What is the target here? It is a DNA-binding transcriptional regulator of the MerR family from Bacillales, and the sequence shown may be one domain of it. The binder is a minibinder of 63 residues.

Target sequence: MESIYSIAEISQKTNLSYDTIRYYGKLGLLPPTKLNDHGRREYGTIHLERLTFISHLKRTGMPLKEIETYMSLATTKQYVNCYRVLCAHKLNIEMQLKEIQASLDVVNYKIDHFYQLMEQLNLGGE
Starting binder sequence: MSREERAARKLSPEYIEAAARRQLKSGDPATLGQIGFEISPDLTPEEVEEFLRRFQKRVDELE

Predicted starting complex, target first:
């Protein structure tokens, strides 16, 4: 049987805020929803699956614009291009990691050589 | 099972057929993502691209 979820239930299952879920609906990233007898939106299994997938991409830091590109490529059956979008995102994450490590190396060098650097600037005098 | 045995299973015509039919039945981008999630632990990047080429071909044939 098909499951029906409130916005609260789907928010809990996907770890997305209500505002985020509504915004994704506004952007057209979700199938249409219907109102129940109490005027509240009902979400189905397809909404849960799609939001779960989007939430995974979001957790990796993928920009919303790239998520939209991925979804468009998948809809037009460009599956290899979908994979390449993910590969490009992976390379970007790896580059950011290298930059953070380089920054840490600089800080460590300054800590390790603090007094030598102070002497070169004549801050402690002779 | 070894990684090589799991990869061979995922690249088999039977597995690709089932994946293609699953995608056609749903027509949803999330289903593609789920299929990718299920295969990637067992496949190298080159094997994923081969999977996707065979998968795409089968989807086109079944339409």
């Amino acid at each position: 049987m098909e499951s029906i979820y409130s916005i609260a239930e789907i928010s809990q299952k996907t770890n997305l805020s209500y505002d985020t879920i509504r915004y994704y609906g506004k952007l057209g990233l979700l199938p249409p929803t219907k109102l129940n007898d109490h005027g509240r939106r009902e979400y189905g299994t397809i909404h849960l699956e799609r939001l779960t997938f989007i939430s995974h991409l979001k957790r990796t830091g993928m920009p919303l614009k790239e998520i939209e590109t991925y979804m468009s490529l998948a809809t037009t059956k460009q599956y290899v291009n979908c994979y390449r979008v993910l590969c490009a995102h992976k390379l970007n994450i790896e580059m950011q990691l290298k930059e953070i490590q380089a920054s840490l190396d600089v800080v460590n060098y300054k800590i390790d050589h603090f007094y030598q650097l102070m002497e070169q600037l004549n801050l402690g005098g002779e | 099972m070894s990684r090589e045995e799991r990869a061979a299973r995922k690249l088999s015509p039977e597995y690709i057929e089932a994946a293609a039919r699953r995608q056609l039945k749903s027509g949803d981008p999330a289903t593609l993502g789920q299929i990718g999630f299920e295969i990637s632990p067992d496949l190298t990047p080159e094997e994923v691209e081969e999977f996707l080429r065979r998968f795409q071909k089968r989807v086109d044939e079944l339409e």

Where on the target does the binder sit? The site is mostly helical: E49, R50, F53, I54, Y70, M71, A74, Y79, V80, C82, Y83 and R84 lie in helices, L29 and K77 in loops. It mixes aromatic and greasy surface with charges, notably the basic R50, K77 and R84. All structures and verdicts on binding below are computed, not measured in a laboratory. The starting design has no confident predicted pose, so its own contacts can't be described.

What does E63S do, at the loop residue that ends the binder? The substitution is predicted to be helpful, and the mutant becomes the current lead. There is now a pose to read, in which the binder's S63 lightly touches the target's K77. So slight a contact doesn't explain the gain.

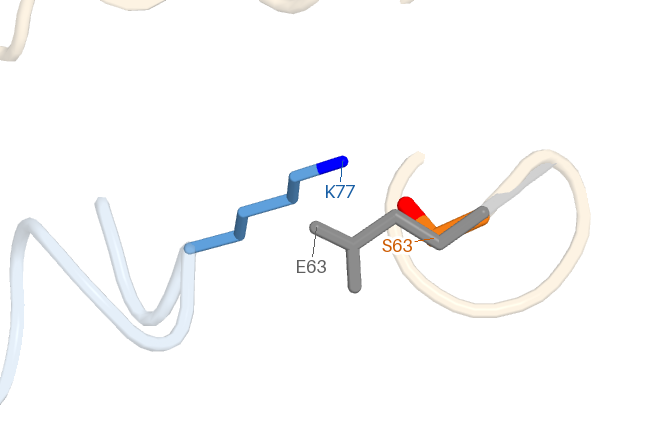
E63S, with the old side chain in gray, the new one in orange and the target's K77 in blue; the old binder is laid onto the new pose. Throughout, dashed lines are the polar contacts of just the one model drawn; the discussion ignores those that don't recur across predictions.

What if that same loop residue becomes alanine, S63A? The mutant is predicted to bind worse, and the lead stays as it was. The light touch on K77 goes, along with any trustworthy pose. Alanine lacks serine's polar hydroxyl, which may matter beside a lysine, though the contact was small.

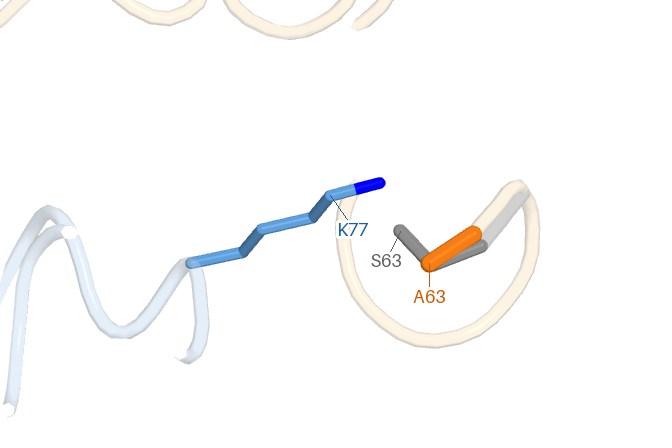
S63A beside the target's K77, with the mutant laid onto the earlier pose.

How does the binder take three substitutions at once: L24H in helix 2, L32M in helix 3 and L52W in helix 4? It comes out behind in the prediction and isn't kept. In the current lead, L24 grazes K77 and Y79, L32 packs against Y79 and V80, and L52 against V80 and Y83. The mutant has no reliable pose, and the three changes can't be told apart.

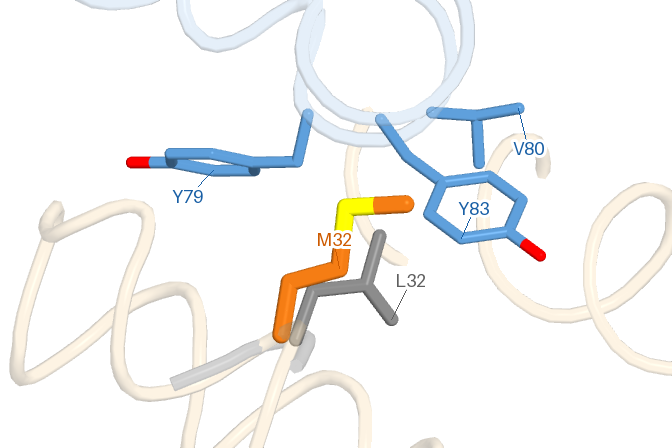
L32M near the target's Y79, V80 and Y83, with the mutant laid onto the earlier pose.

What follows from P29Y, at the start of helix 3, together with L52M in helix 4? Predicted binding is stronger, and both substitutions carry forward. P29 had packed on Y70, A74, Y79 and C82. Y29 instead packs on R50, F53, Y70 and M71, and its side chain hydrogen-bonds to the backbone of the target's L29. M52 keeps V80 and Y83 and adds Y79. Nearby, D28 now packs on I46 and R50, and A30 on E49. Tyrosine's aromatic ring and polar hydroxyl probably suit this mixed surface, but the two changes aren't separated.

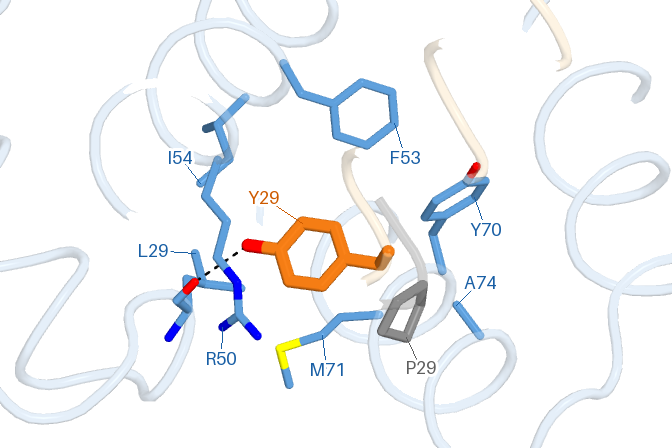
P29Y among the target's L29, R50, F53, I54, Y70, M71 and A74, with the old binder laid onto the new pose.

Can position 29 carry an acid, Y29E, while helix 4 takes E49V? The double mutant is predicted to bind far worse, so the current lead stands. Y29's packing and hydrogen bond are no longer seen, nor is the salt bridge from E49 to the target's R84, because no dependable pose remains. Valine can't form that salt bridge, but the blame can't be divided.

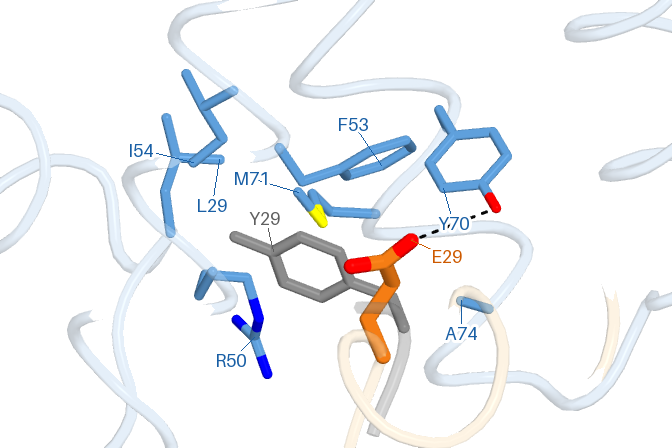
Y29E near the target's L29, R50, F53, I54, Y70, M71 and A74.

What does one added methyl group do in helix 3, G33A? It is predicted to be harmful, and G33 is retained. The glycine's backbone hydrogen-bonds to the target's Y70; in the mutant that bond gives way to packing of A33 on F53. The small greasy contact may not repay the lost polar one.

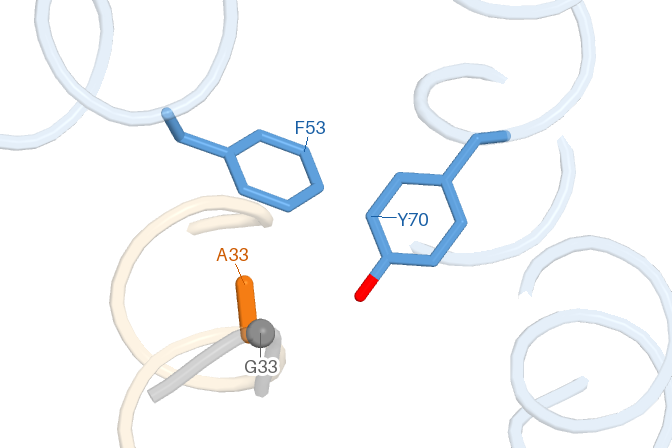
G33A beside the target's F53 and Y70.

Does G33A fare differently when E4R, in helix 1, comes with it? The pair still comes out behind, and neither change is adopted. Position 4 has no steady contact with the target before or after. A33 again trades the backbone bond to Y70 for packing on F53. L32 gains A74, E49 gains Y83 and V59 gains K77, while P45 loses a backbone hydrogen bond to Y83. The exchange at position 33 may again be costly.

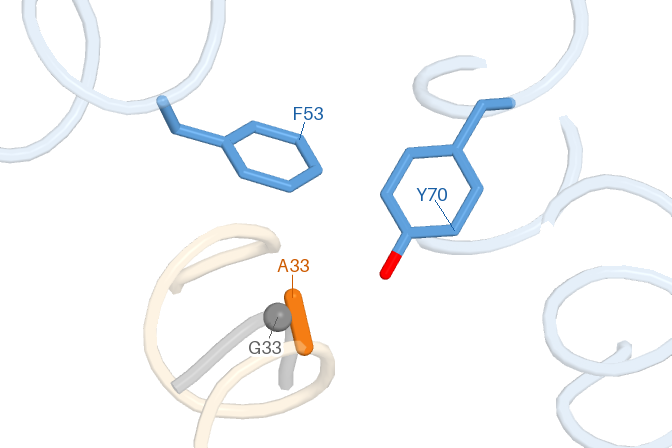
G33A beside the target's F53 and Y70, from the mutant that also carries E4R.

What if two acids go together, D28S in the loop before helix 3 and E49M in helix 4? The prediction hardly moves, and the current lead is left unchanged. D28 gives up its salt bridge with R50 and its packing on I46 and R50, and S28 merely brushes E49 of the target. The binder's own E49 gives up its salt bridge with R84, while M49 packs on Y83. Y29 swaps its bond to the L29 backbone for one to T75, and its packing on Y70 for A74. L24 gains K77, and A30 loses E49. New contacts may offset the lost charge pairs.

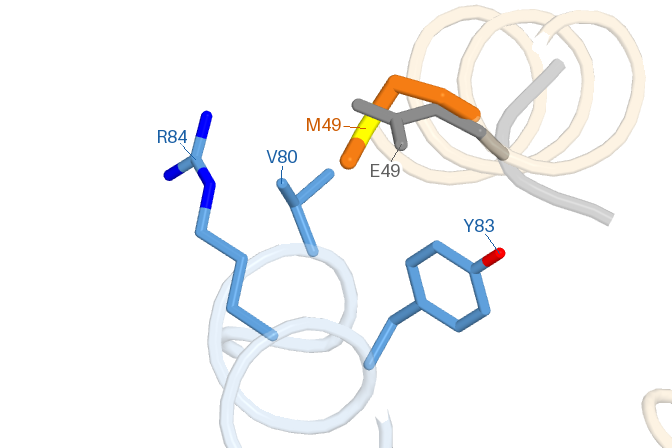
E49M near the target's V80, Y83 and R84.

Does a large aromatic work next to Y29, as A30Y? On its own it is predicted to be harmful, and alanine stays. A30 packs on the target's E49 and R50, whereas Y30 only skims E49. D28 loses its packing on I46 and R50 and its salt bridge with R50. L24 gains K77, and Q56 gains packing on V80 and a side-chain hydrogen bond to its backbone. The lost charge pair may outweigh these gains.

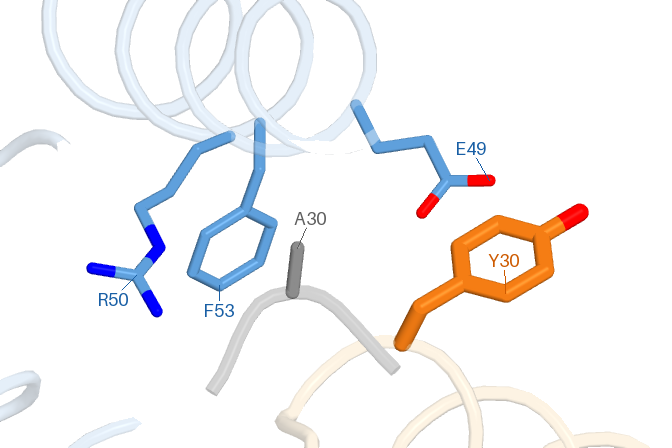
A30Y near the target's E49, R50 and F53.

What is left if the helix 2 side chain at position 23 is removed, Q23G? Predicted binding is far weaker, and Q23 remains. It had packed on the target's Y79; the mutant shows no pose worth trusting. Glycine has no side chain to cover that tyrosine, which probably contributes.

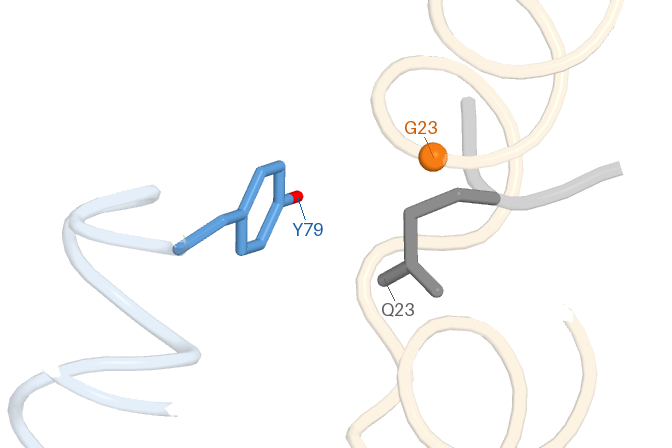
Q23G beside the target's Y79.

Would the opposite change in size do at that position, Q23W, alongside S63Y in the end loop? This mutant also comes out far behind in the prediction and is dropped. Q23's packing on Y79 and S63's light touch on K77 both vanish with the pose. Both new side chains are much bulkier, which may be the trouble, but neither was tried alone.

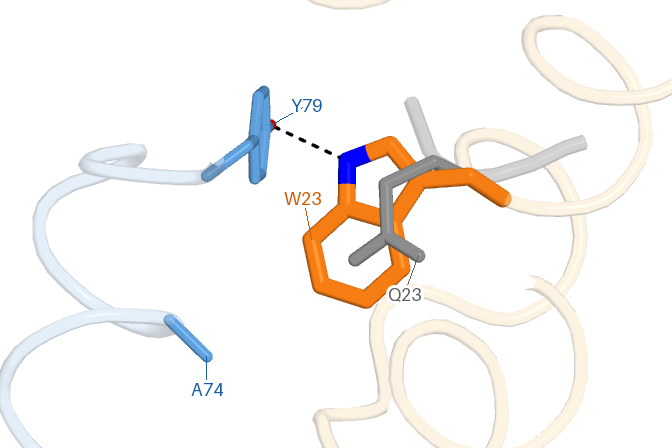
Q23W near the target's A74 and Y79.

How does A30Y behave in the company of M52L and F55M, both in helix 4? The triple mutant is predicted to bind better and becomes the current lead with all three substitutions. Y30 now packs on E49, R50 and F53, where alanine reached only the first two. L52 holds the same Y79, V80 and Y83 as methionine did, and M55 stays on Y79. L32 gains A74, and the binder's E49 gains V80 and Y83. Lost are P45's backbone bond to Y83, Q56's bond to the Y79 backbone and V59's packing on Y79. Y30's wider packing may help, but the credit is shared.

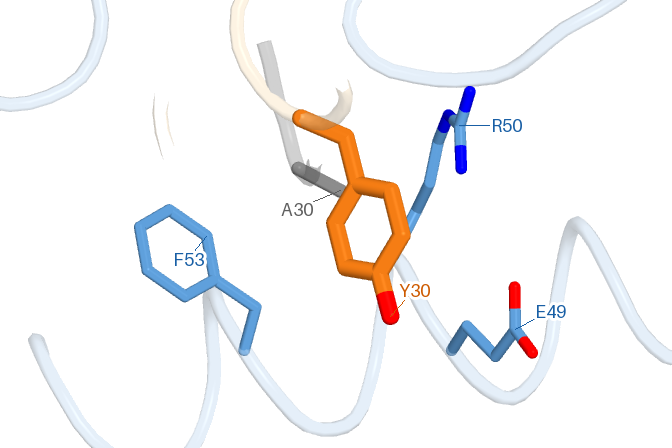
A30Y near the target's E49, R50 and F53, from the mutant that also carries M52L and F55M.

What comes of R53V in helix 4 paired with S63Y in the end loop? The prediction turns worse, and the lead keeps R53 and S63. R53 sits near the like-charged R84, and V53 only grazes V80. S63 hydrogen-bonds to K77 in this lead, while Y63 barely reaches it. Relieving the like charges doesn't rescue the mutant; the lost hydrogen bond may count against it.

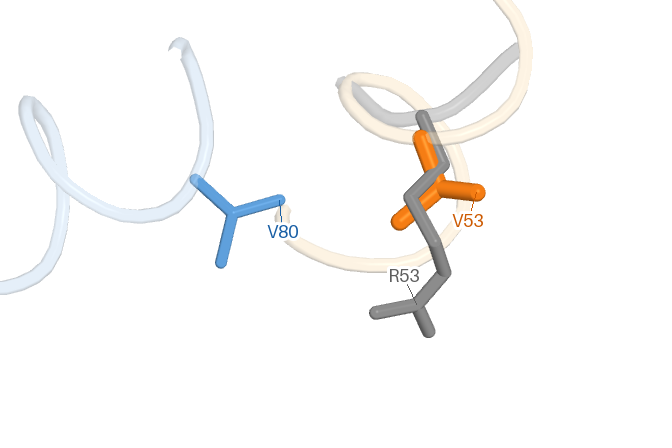
R53V near the target's V80.

Can the greasy contacts accept L32M in helix 3 with V48E and M55D in helix 4? Predicted binding is far weaker, and none of the three is kept. L32 had packed on A74, Y79 and C82, V48 on Y83, and M55 on Y79. No credible pose survives. Two new acids where greasy side chains had packed are a likely burden, though the share of each change is unknown.

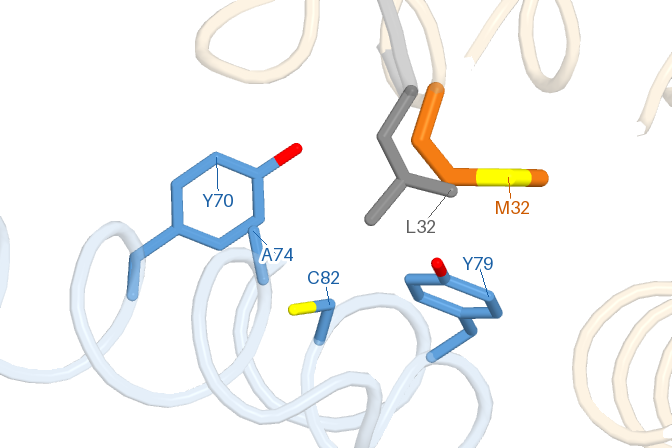
L32M near the target's Y70, A74, Y79 and C82, with the mutant laid onto the earlier pose.

What if the acid near the end of helix 4 becomes aromatic, D60Y? That single substitution is predicted to be strongly harmful, so D60 stays. Its salt bridge with the target's K77 is replaced by packing on K77 and a side-chain hydrogen bond to the T76 backbone. Q56 regains its bond to the Y79 backbone, and V59 its packing on Y79. Losing the negative charge opposite a lysine is the likeliest cost.

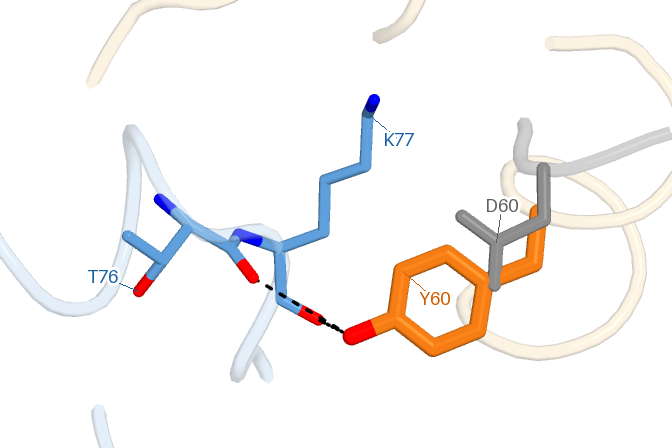
D60Y near the target's T76 and K77.

How much does size matter at position 52, L52V? The mutant comes out far behind, and leucine is retained. L52 packs on Y79, V80 and Y83, and those contacts disappear with the pose. Valine is also greasy but smaller, so it may fill this spot too poorly.

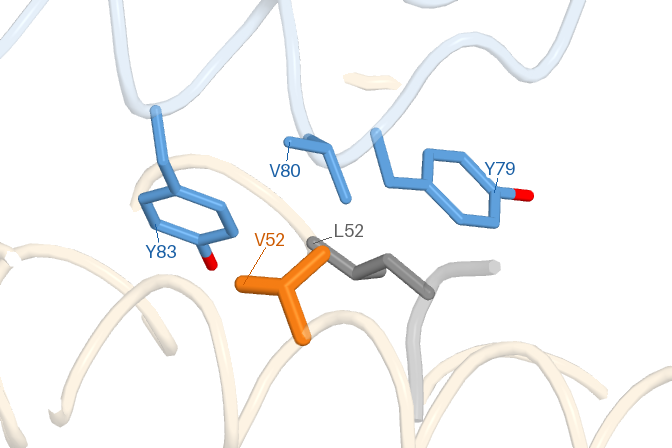
L52V near the target's Y79, V80 and Y83.

What do two arginines do side by side in helix 4, V59R and D60R? They are predicted to make binding far worse, and the lead is unaltered. V59 had packed on K77 and D60 had paired with its charge; the mutant has no firm pose. Placing positive charge near a lysine probably works against binding.

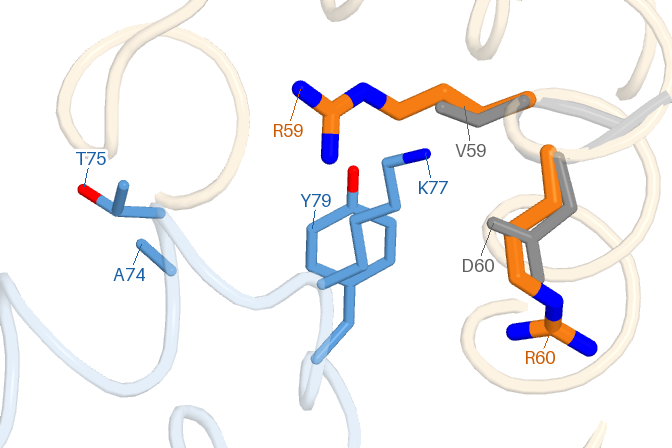
V59R and D60R near the target's A74, T75, K77 and Y79, with the mutant laid onto the earlier pose.

What does G33A do now that the surrounding sequence has changed? This time it is predicted to be helpful, and A33 joins the current lead. In this lead G33 only lightly touches Y70, so there is no backbone bond of its own to give up. A33 packs on F53, and the backbone of Y29 now hydrogen-bonds to Y70. That difference may explain the reversal.

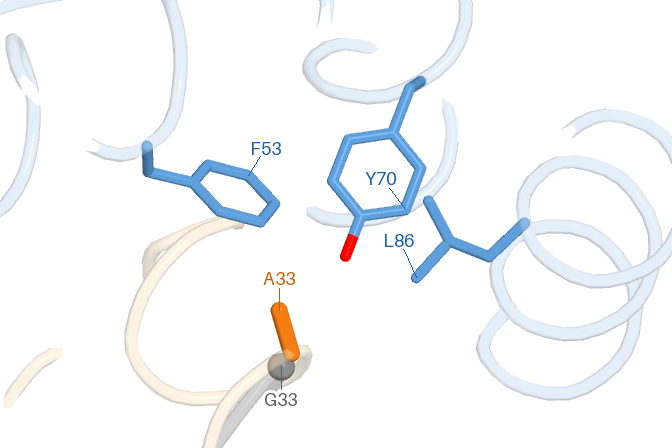
G33A near the target's F53, Y70 and L86.

And what of Q23M in helix 2 with Q34K in helix 3? Predicted binding is stronger, and both substitutions enter the lead. M23 packs on Y79 just as Q23 did, and position 34 has no steady contact either way. Methionine's greasier side chain may suit the tyrosine better, but the contacts don't settle which change matters.

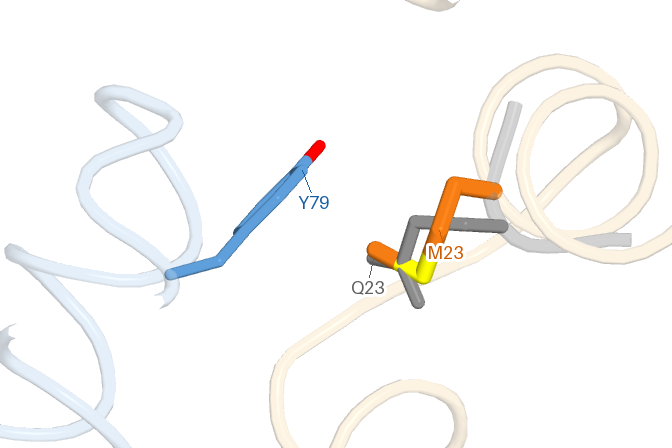
Q23M beside the target's Y79.

Which design is best overall? It is this last one, predicted to bind far better than the start and with a confident pose. It carries Q23M, P29Y, A30Y, G33A, Q34K, F55M and E63S, while position 52 has returned to leucine.

Final binder sequence: MSREERAARKLSPEYIEAAARRMLKSGDYYTLAKIGFEISPDLTPEEVEEFLRRMQKRVDELS

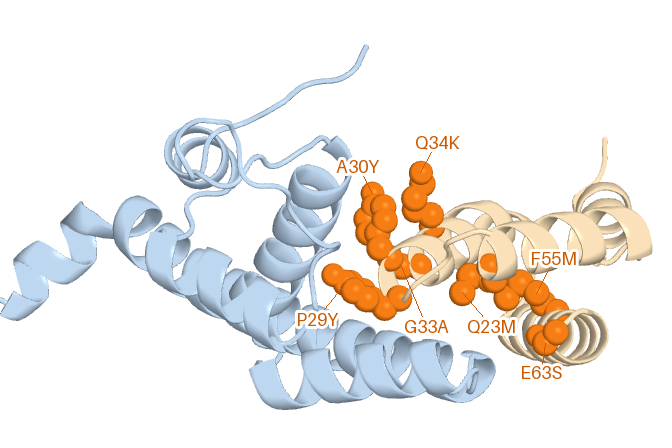
The whole final complex, with the target in pale blue, the binder in pale orange and the side chains that differ from the start as orange spheres.

What, then, does this target want from a binder? The predictions favor a greasy face on Y79, V80 and Y83. Position 52 is its clearest point: leucine and methionine both appear in leads, valine alone fails badly, and tryptophan fails in a group. Position 23 needs a side chain that covers Y79, since glycine alone fails; methionine serves, while tryptophan failed only in company. Leucine at 32, valine at 48 and a greasy residue at 55 fit the same pattern, though their replacements were never tested singly.

Around R50, F53 and Y70, the predictions favor tyrosine at 29, and tyrosine at 30 once its surroundings suit it. Alanine at 33 likewise depends on context, harmful while glycine's backbone bonds to Y70 and helpful once that bond is absent.

Near K77, an acid at 60 is strongly favored, and serine at 63 is preferred to alanine. The salt bridges from D28 to R50 and from E49 to R84 look useful but replaceable, since losing both together changed little. What R53 contributes beside R84 remains unclear.

What is best avoided? The predictions warn against trimming side chains that cover Y79, and against giving up the negative charge opposite K77. With less certainty, because the changes came in groups, they also disfavor acids within the greasy contacts and added positive charge beside K77.